The surface this binder covers belongs to a NucA/NucB deoxyribonuclease domain-containing protein from Flavobacterium. It combines strand residues (Val36, Thr37, Ala38, Ile46, Asp142, Thr143, Arg144) with loop residues (Gly39, Asp40, Gly41, Val42, Asp45, Asp138, Tyr139, Pro140). Acidic side chains are plentiful, small nonpolar patches lie between them, and Arg144 adds a positive charge. The binder is a 64-residue minibinder that meets this surface mainly with helices 1 and 2 and the loop after helix 2.

All structures and all binding effects described here are computed by a prediction model; none is a laboratory measurement.

Target sequence: SQDPIRLLGGNPNLYAYVKNTNAWIDIFGLDCKVKVTAGDGVTHDIVATIKKSDFPETAQHIEDAIKKGHPDIVTVDRLNAAAQRTKSLKGIPTKKGFDRDEWPMAMFKEGGSGASVRYINPSDNRGAGSAVGSALSDYPNDTRVLIKIID

Starting binder sequence: QPPLSDEEIMARVRAHVARARELGKDTPDERFAYIKILMKLLPGITDERLKRYVRRAEEEERAQ

Predicted starting complex, target first:
Amino acid sequence: SQDPIRLLGGNPNLYAYVKNTNAWIDIFGLDCKVKVTAGDGVTHDIVATIKKSDFPETAQHIEDAIKKGHPDIVTVDRLNAAAQRTKSLKGIPTKKGFDRDEWPMAMFKEGGSGASVRYINPSDNRGAGSAVGSALSDYPNDTRVLIKIID
Amino acid sequence: QPPLSDEEIMARVRAHVARARELGKDTPDERFAYIKILMKLLPGITDERLKRYVRRAEEEERAQ
Repeated sequence: SQDPIRLLGGNPNLYAYVKNTNAWIDIFGLDCKVKVTAGDGVTHDIVATIKKSDFPETAQHIEDAIKKGHPDIVTVDRLNAAAQRTKSLKGIPTKKGFDRDEWPMAMFKEGGSGASVRYINPSDNRGAGSAVGSALSDYPNDTRVLIKIID
Repeated sequence: QPPLSDEEIMARVRAHVARARELGKDTPDERFAYIKILMKLLPGITDERLKRYVRRAEEEERAQ
């Protein structure tokens, strides 16, 4: 039910604790694996750093895609993510036991048509997507992010 | 991270003010909220200090 009693029965204070992504993620053992630091203020607003040891297949895919000319500076755009995913995965079938990883990700303006797509381990792909999404959750659409891969 | 110089902070704030206007942040409060999020990772900058930088940058724009 969508009535006010249901919202009160859902305990808005409890949902506020769950919505505190840093605290809730820490409680469930999800580290802040993607580190966010200040960008240069000219070409990118923040830097999001991903360690290969945390997400080996996703990190390798991103690094390979950048070497082939895909962007390393990407722009948050959550409003068009579903449409971008449809465009990026058009004509690329699902494969049993794998996820279709995209670089740039569909949550970025630079994603969609022409994105690099690679079949990778689902746990790696979904973990990386969740970690990137969580790390960027405080930042509004149009935030420019330099993605760095280390290790 | 090492602290930025006054000039480096001001340069970033000018860029963020210009981008906030480009993105349609039409009121001073909207622009400040946007800029504060982007500047929050910089060590040693308080809201009071950031407001002064933003005010200065906006005054510079109006003087053109």

Each mutant below is compared with the best design so far, which at first is the starting binder.

### Lys40 to Gln

Q: Binder Lys40, on helix 2, forms a salt bridge with target Asp138 and packs against target Tyr139. How does the change Lys40 to Gln alter the way the binder recognises the target?

A: Predicted recognition is essentially unchanged, and the best design so far keeps Lys40. Gln40 is neutral and makes no lasting contact with the target. The lost salt bridge probably contributes little to the predicted binding.

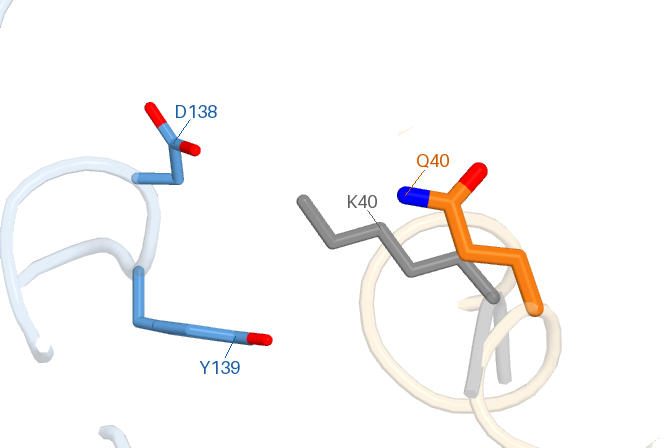
Lys40 to Gln in close-up, with the old side chain gray, the new one orange and target residues Asp138 and Tyr139 blue. Throughout, dashed lines are the polar contacts of just the one model drawn; only those that persist from model to model count as bonds in the text.

### Arg21 to Lys

Q: Binder Arg21, on helix 1, has no lasting contact with the target. Assess whether the change Arg21 to Lys damages binding.

A: It doesn't; predicted binding improves, and Lys21 is carried forward. Lys21 does not touch the target either, and the model even loses Lys40's contacts with Asp138 and Tyr139. The contacts therefore do not explain the gain.

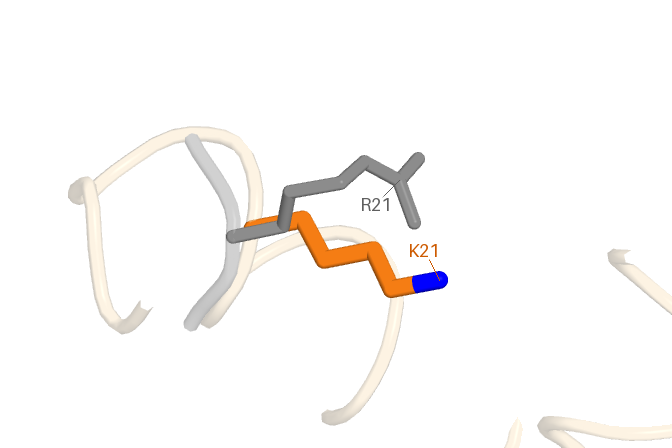
Arg21 to Lys in close-up, with no target residue near enough to be drawn.

### Ile37 to Met

Q: Binder Ile37, on helix 2, packs against target Tyr139 in the loop. Good or bad for binding: Ile37 to Met?

A: Bad, by prediction, and Ile37 stays. The model is unsure how this mutant sits, so its contacts cannot be read. Met is also nonpolar, so perhaps the size and shape of Ile suit this spot better.

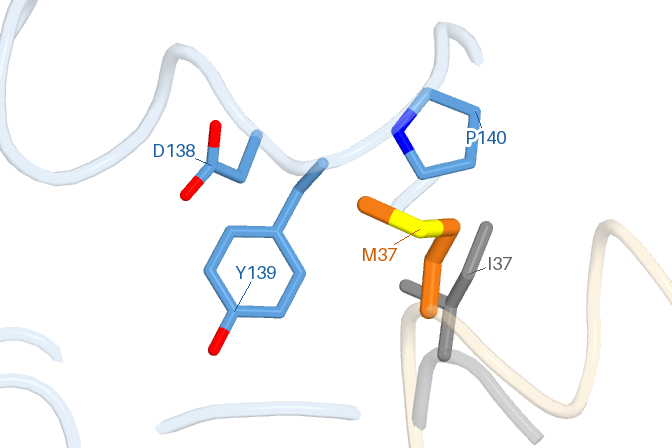
Ile37 to Met in close-up, with target residues Asp138, Tyr139 and Pro140.

### Leu23 to Phe

Q: Binder Leu23, on helix 1, packs against target Asp142, a strand residue. How would binding shift if the binder took on Leu23 to Phe?

A: It would be expected to weaken, so Leu23 remains. No trustworthy placement emerges for Phe23. A likely reason is size, since the aromatic ring is bulkier than the leucine side chain.

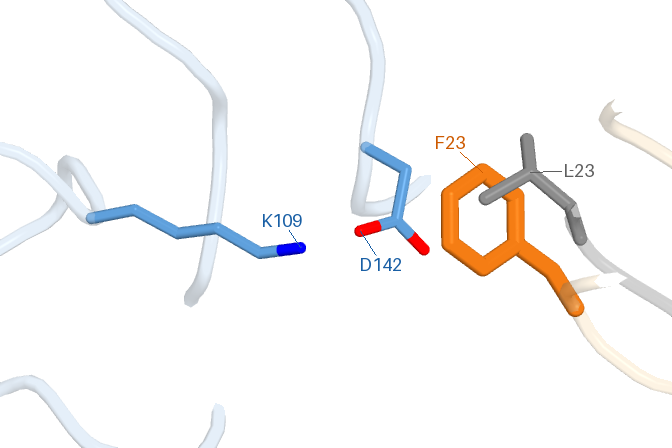
Leu23 to Phe in close-up, with target residues Lys109 and Asp142.

### Leu23 to Lys

Q: The same Leu23, packed against target Asp142, can instead become a charged residue. Does the Leu23 to Lys mutant bind the target less well than the best design so far?

A: Yes, far less well by prediction, and Leu23 is kept. A positive charge beside an aspartate looks attractive on paper, but the model gives no dependable pose in which the two pair. Lys probably fails to replace the nonpolar packing of Leu.

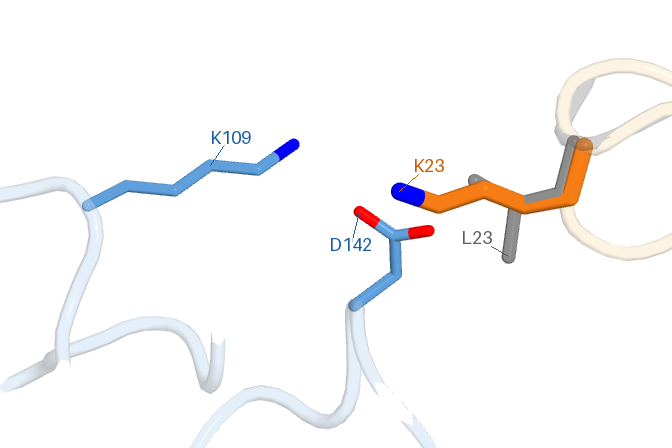
Leu23 to Lys in close-up, the mutant laid onto the earlier design's pose, with target residues Lys109 and Asp142.

### Tyr34 to Arg

Q: Binder Tyr34, on helix 2, only grazes target Asp45 in the best design so far. Is the Tyr34 to Arg mutant worse at binding the target?

A: No, it is predicted to be far better, and Arg34 joins Lys21 in the best design so far. Arg34 hydrogen-bonds to the backbone of target Asn141 and Asp142 and packs on Asp142. Elsewhere, Leu38 gains packing on Thr143, and Lys40 regains its salt bridge with Asp138 and its packing on Tyr139. A long, positive side chain probably suits this acidic area better than an aromatic one.

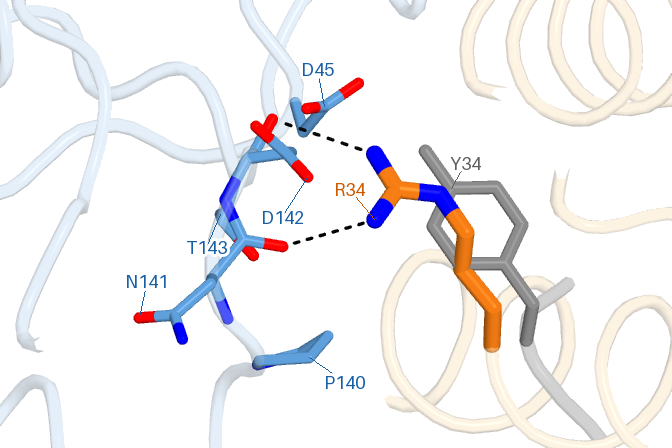
Tyr34 to Arg in close-up, with target residues Asp45, Pro140, Asn141, Asp142 and Thr143.

### Lys40 to Asn

Q: Lys40 once more pairs with target Asp138 and packs on Tyr139, now alongside Arg34. How does the change Lys40 to Asn alter recognition of the target?

A: The model predicts about the same recognition, and Lys40 stays. Asn40 makes no lasting contact. Arg34 trades its contacts with Asp142 for packing on Pro140, Leu38 moves from Thr143 to Tyr139, and Leu41 reaches Ile46. These exchanges may offset the lost charge pair, which again seems dispensable.

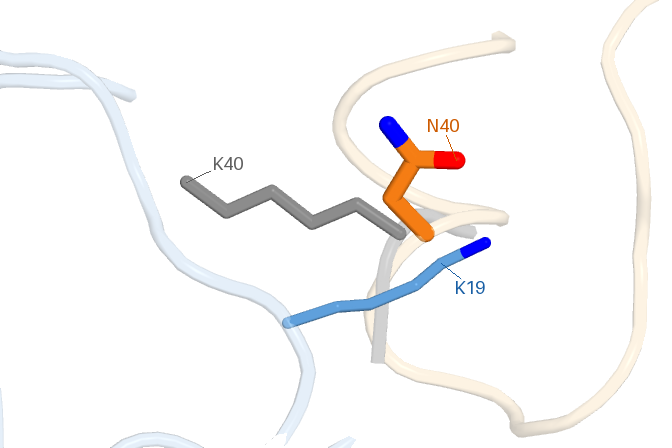
Lys40 to Asn in close-up, the old binder laid onto the new pose, with target residue Lys19.

### Arg19 to Gln

Q: Binder Arg19, on helix 1, hydrogen-bonds to the backbone of target Asp142 and packs on target Arg144, although both arginines are positive. Assess whether Arg19 to Gln damages binding.

A: It does; predicted binding suffers greatly, and Arg19 is retained. Gln19 keeps the hydrogen bond to Asp142's backbone but loses the packing on Arg144. Arg34 also stops packing on Asp142, while Arg12 gains packing on Gly41. The shorter, neutral side chain probably cannot do all of arginine's work, even with the like charges no longer close.

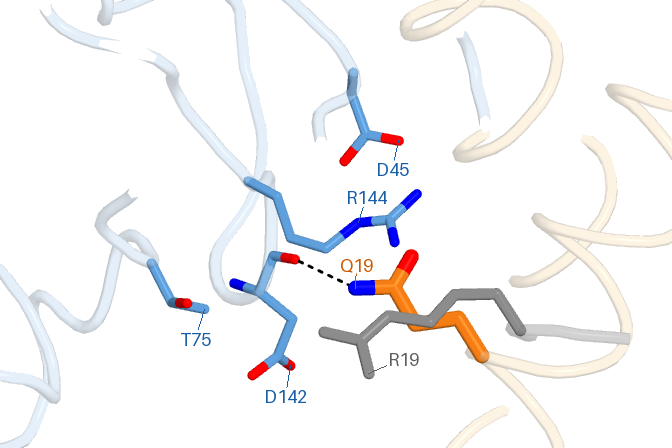
Arg19 to Gln in close-up, with target residues Asp45, Thr75, Asp142 and Arg144.

### Leu23 to Arg

Q: Leu23 still packs on target Asp142. Good or bad for binding: Leu23 to Arg?

A: Bad, according to the prediction, so Leu23 stays. Arg23 does form a salt bridge with Asp142, Arg12 gains contacts with Asp40 and Gly41, and Arg19 pairs with Asp45. In exchange, Arg34 loses its contacts with Asp142. The new charge pair apparently does not make up for losing a nonpolar side chain here.

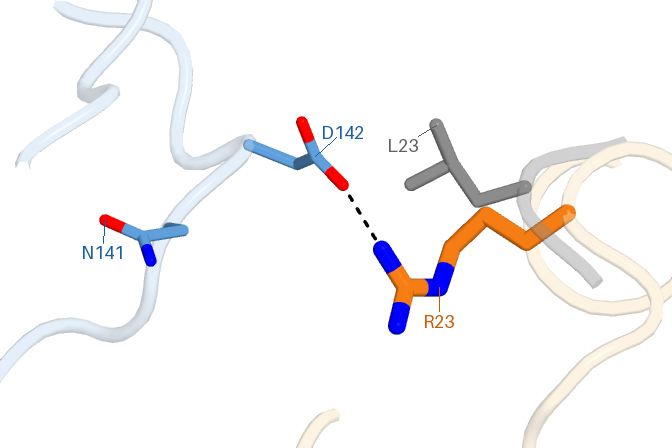
Leu23 to Arg in close-up, with target residues Asn141 and Asp142.

### Arg19 to Ser

Q: Arg19 holds the backbone of target Asp142 and packs on Arg144. How would binding shift if the binder took on Arg19 to Ser?

A: It would be expected to weaken severely, and Arg19 remains. The model offers no pose firm enough to show what Ser19 touches. Serine is small and uncharged, so it probably cannot span the area arginine covers.

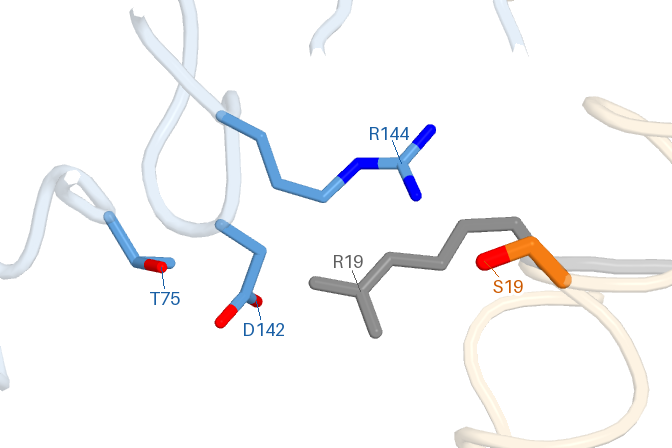
Arg19 to Ser in close-up, the mutant laid onto the earlier design's pose, with target residues Thr75, Asp142 and Arg144.

### Tyr53 to Phe

Q: Binder Tyr53, on helix 3, has no lasting contact with the target. Does the Tyr53 to Phe mutant bind less well than the best design so far?

A: No, about equally well by prediction, and Tyr53 is kept. Phe53 stays clear of the target too, which fits the small effect. Arg34 loses its contacts with Asp142 in this model, without a matching drop in predicted binding.

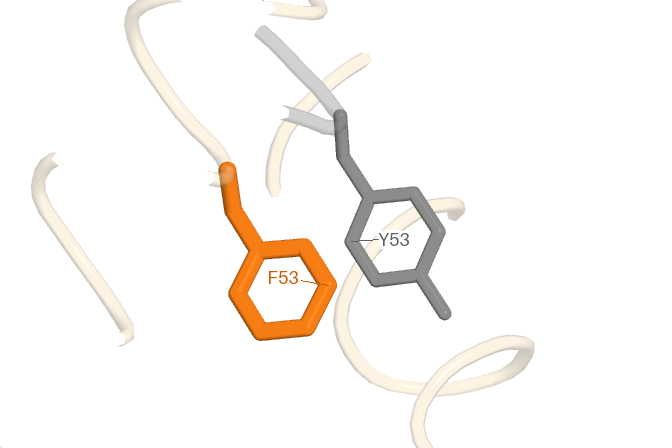
Tyr53 to Phe in close-up, with no target residue near enough to be drawn.

### Ile37 to Met, with Arg34 present

Q: Ile37 packs on target Tyr139, and the best design so far now carries Lys21 and Arg34. Is the Ile37 to Met mutant worse at binding the target?

A: Yes, far worse by prediction, so Ile37 stays. Met37 packs on both Asp138 and Tyr139, but Arg34 no longer packs on Asp142. More contacts at position 37 do not bring better predicted binding; Ile's shape may simply fit better.

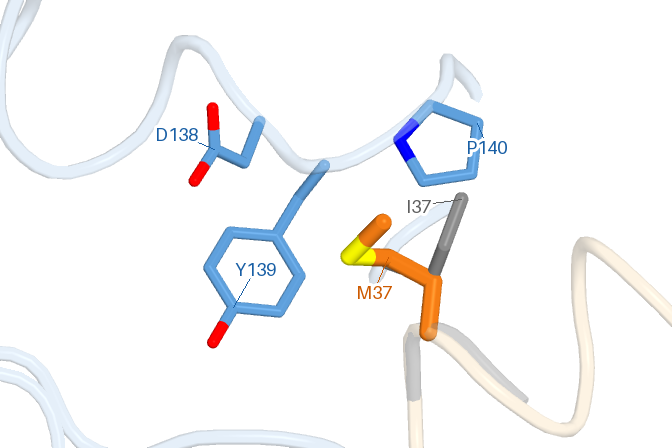
Ile37 to Met in close-up, with target residues Asp138, Tyr139 and Pro140.

### Arg12 to Asp

Q: Binder Arg12, on helix 1, hydrogen-bonds to the backbone of target Gly39 and packs on target Asp40, both in a loop. How does Arg12 to Asp alter recognition of the target?

A: Predicted recognition worsens sharply, and Arg12 is kept. The mutant's pose is too uncertain to list contacts. The change puts a negative charge near Asp40, so repulsion is a likely cause.

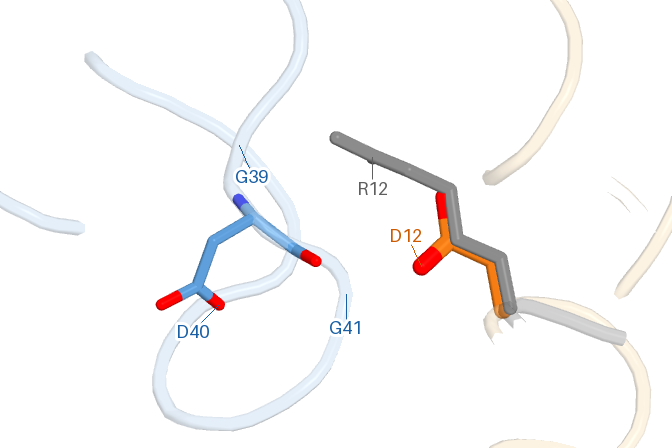
Arg12 to Asp in close-up, the mutant laid onto the earlier design's pose, with target residues Gly39, Asp40 and Gly41.

### Arg19 to Asp

Q: Arg19 again starts out bonded to the backbone of target Asp142 and packed on Arg144. Assess whether Arg19 to Asp damages binding.

A: It does; predicted binding falls a long way, and Arg19 stays. An acid here might be hoped to pair with Arg144, but no reliable pose shows it. Asp is much shorter than Arg and probably cannot replace its reach.

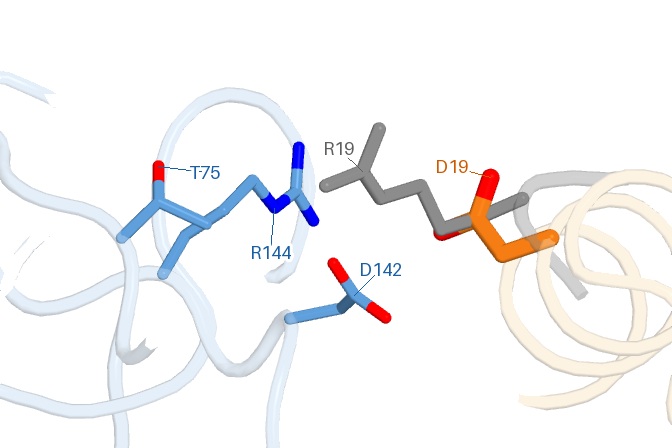
Arg19 to Asp in close-up, with target residues Thr75, Asp142 and Arg144.

### Leu23 to Gln

Q: Leu23 packs on target Asp142. Good or bad for binding: Leu23 to Gln?

A: Bad, and by a wide margin in the prediction; Leu23 remains. Gln23 still packs on Asp142, Arg12 gains contacts with Asp40 and Gly41, and Arg19 pairs with Asp45, but Arg34 loses Asp142. Gln is similar in size to Leu, so its polarity is the likelier problem.

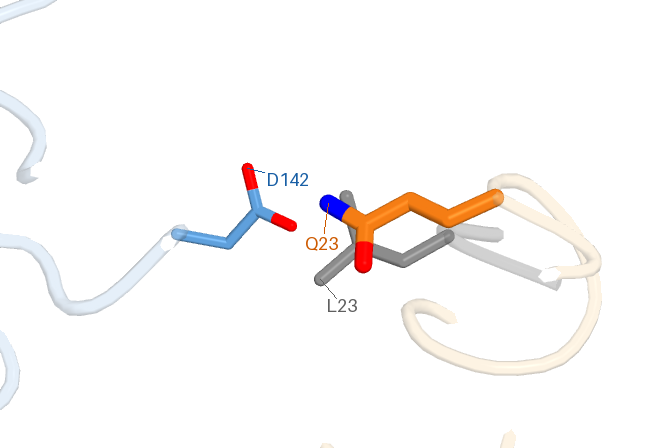
Leu23 to Gln in close-up, with target residue Asp142.

### Ile37 to Ala

Q: Ile37 packs on target Tyr139. How would binding shift if the binder took on Ile37 to Ala?

A: It would be expected to weaken greatly, and Ile37 is kept. Ala37 makes only glancing contact with Asp138, Tyr139 and Pro140. It is nonpolar but probably too small to fill the space.

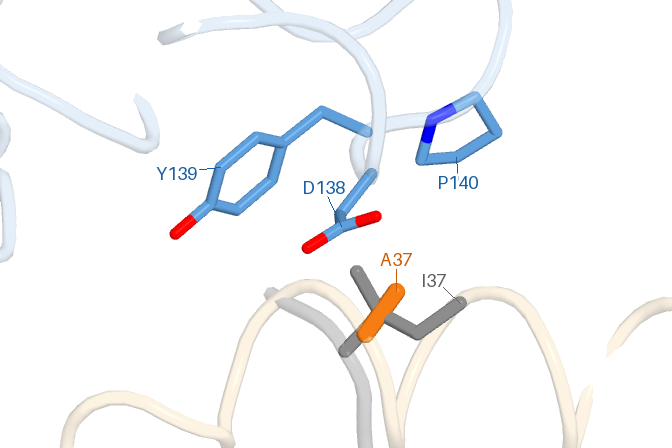
Ile37 to Ala in close-up, with target residues Asp138, Tyr139 and Pro140.

### Ile37 to Trp

Q: The opposite change in size, at the same contact with target Tyr139, is Ile37 to Trp. Does this mutant bind less well than the best design so far?

A: Yes, far less well by prediction, so Ile37 stays. The model cannot place the mutant with confidence. Trp is probably too bulky for a site that suits Ile.

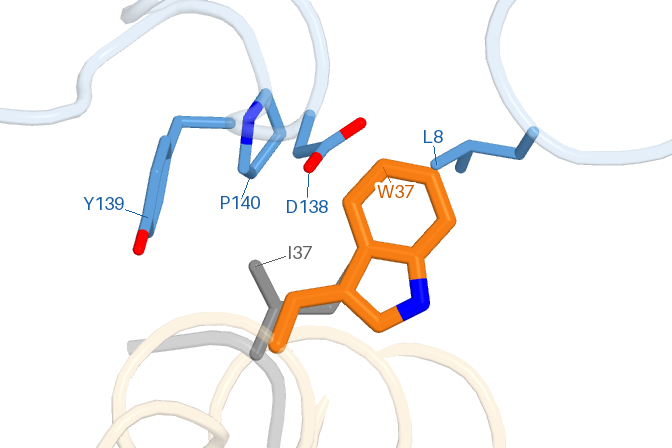
Ile37 to Trp in close-up, with target residues Leu8, Asp138, Tyr139 and Pro140.

### Leu41 to Pro

Q: Binder Leu41, in the loop after helix 2, packs on target Val36, Thr37 and Ala38. Is the Leu41 to Pro mutant worse at binding the target?

A: No, it is predicted to be better, and Pro41 is carried forward with Lys21 and Arg34. Pro41 keeps Thr37 and Ala38 but gives up Val36. On helix 1, Ala15 now packs on Gly41 and Val42, and His16 on Asp45, while Lys40 loses Tyr139. Those added contacts may help, though they do not prove the cause.

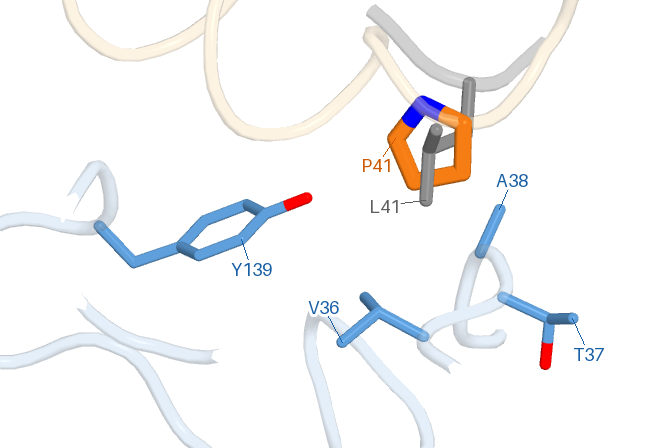
Leu41 to Pro in close-up, with target residues Val36, Thr37, Ala38 and Tyr139.

### Ala15 to Leu

Q: Binder Ala15, on helix 1, packs on target Gly41 and Val42. How does Ala15 to Leu alter recognition of the target?

A: The model predicts practically no change, and Ala15 stays. Leu15 touches the same two residues. Arg12 gains a hydrogen bond to Asp40's backbone while Arg19 loses its own to Asp142's, which may balance out.

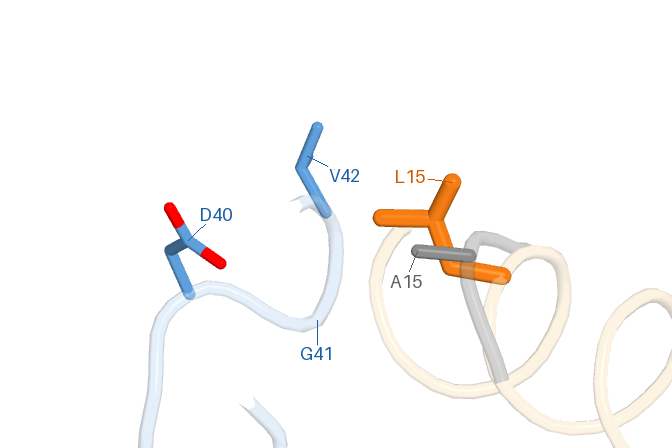
Ala15 to Leu in close-up, with target residues Asp40, Gly41 and Val42.

### The overall best

The best design overall carries Arg21 to Lys, Tyr34 to Arg and Leu41 to Pro, and is predicted to bind far better than the starting binder. In its final model, Arg34 forms a salt bridge with target Asp45.

Final binder sequence: QPPLSDEEIMARVRAHVARAKELGKDTPDERFARIKILMKPLPGITDERLKRYVRRAEEEERAQ

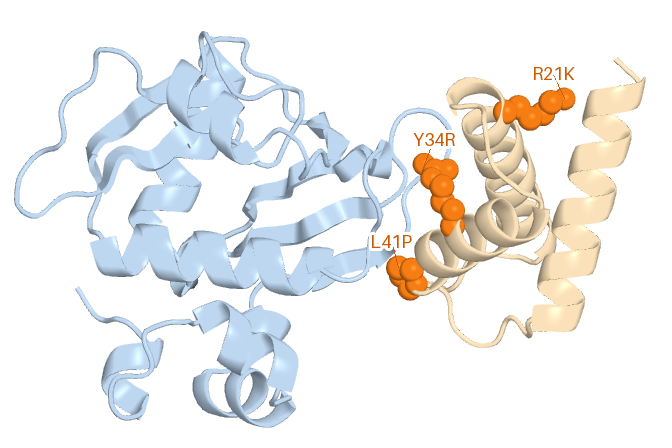
The whole final complex, with the target pale blue, the binder pale orange and the side chains that differ from the start shown as orange spheres.

### What this target wants from a binder

The predictions favor a few positions strongly. Position 19 wants arginine, reaching Asp142's backbone and Arg144; Gln, Ser and Asp all fare far worse. Position 12 also favors arginine near Gly39 and Asp40, and the one alternative tried, Asp, is to be avoided. Position 34 favors arginine over tyrosine beside Asp45 and Asp142, though its exact contacts vary between models.

Two positions want nonpolar side chains of a particular size. Position 23 favors leucine against Asp142: Phe, Lys, Arg and Gln all lose, even when Arg gains a salt bridge. Position 37 favors isoleucine against Tyr139, with Ala, Met and Trp all worse.

Position 41 favors proline over leucine near Thr37 and Ala38. Position 15 accepts Ala or Leu, and position 40 tolerates loss of its charge, so the salt bridge to Asp138 looks optional. Lys21 helps in the predictions for no visible reason. Overall, the predictions favor keeping the well-fitted nonpolar contacts and the arginines near the acidic patches, and not counting on any new charge pair to pay for a lost fit.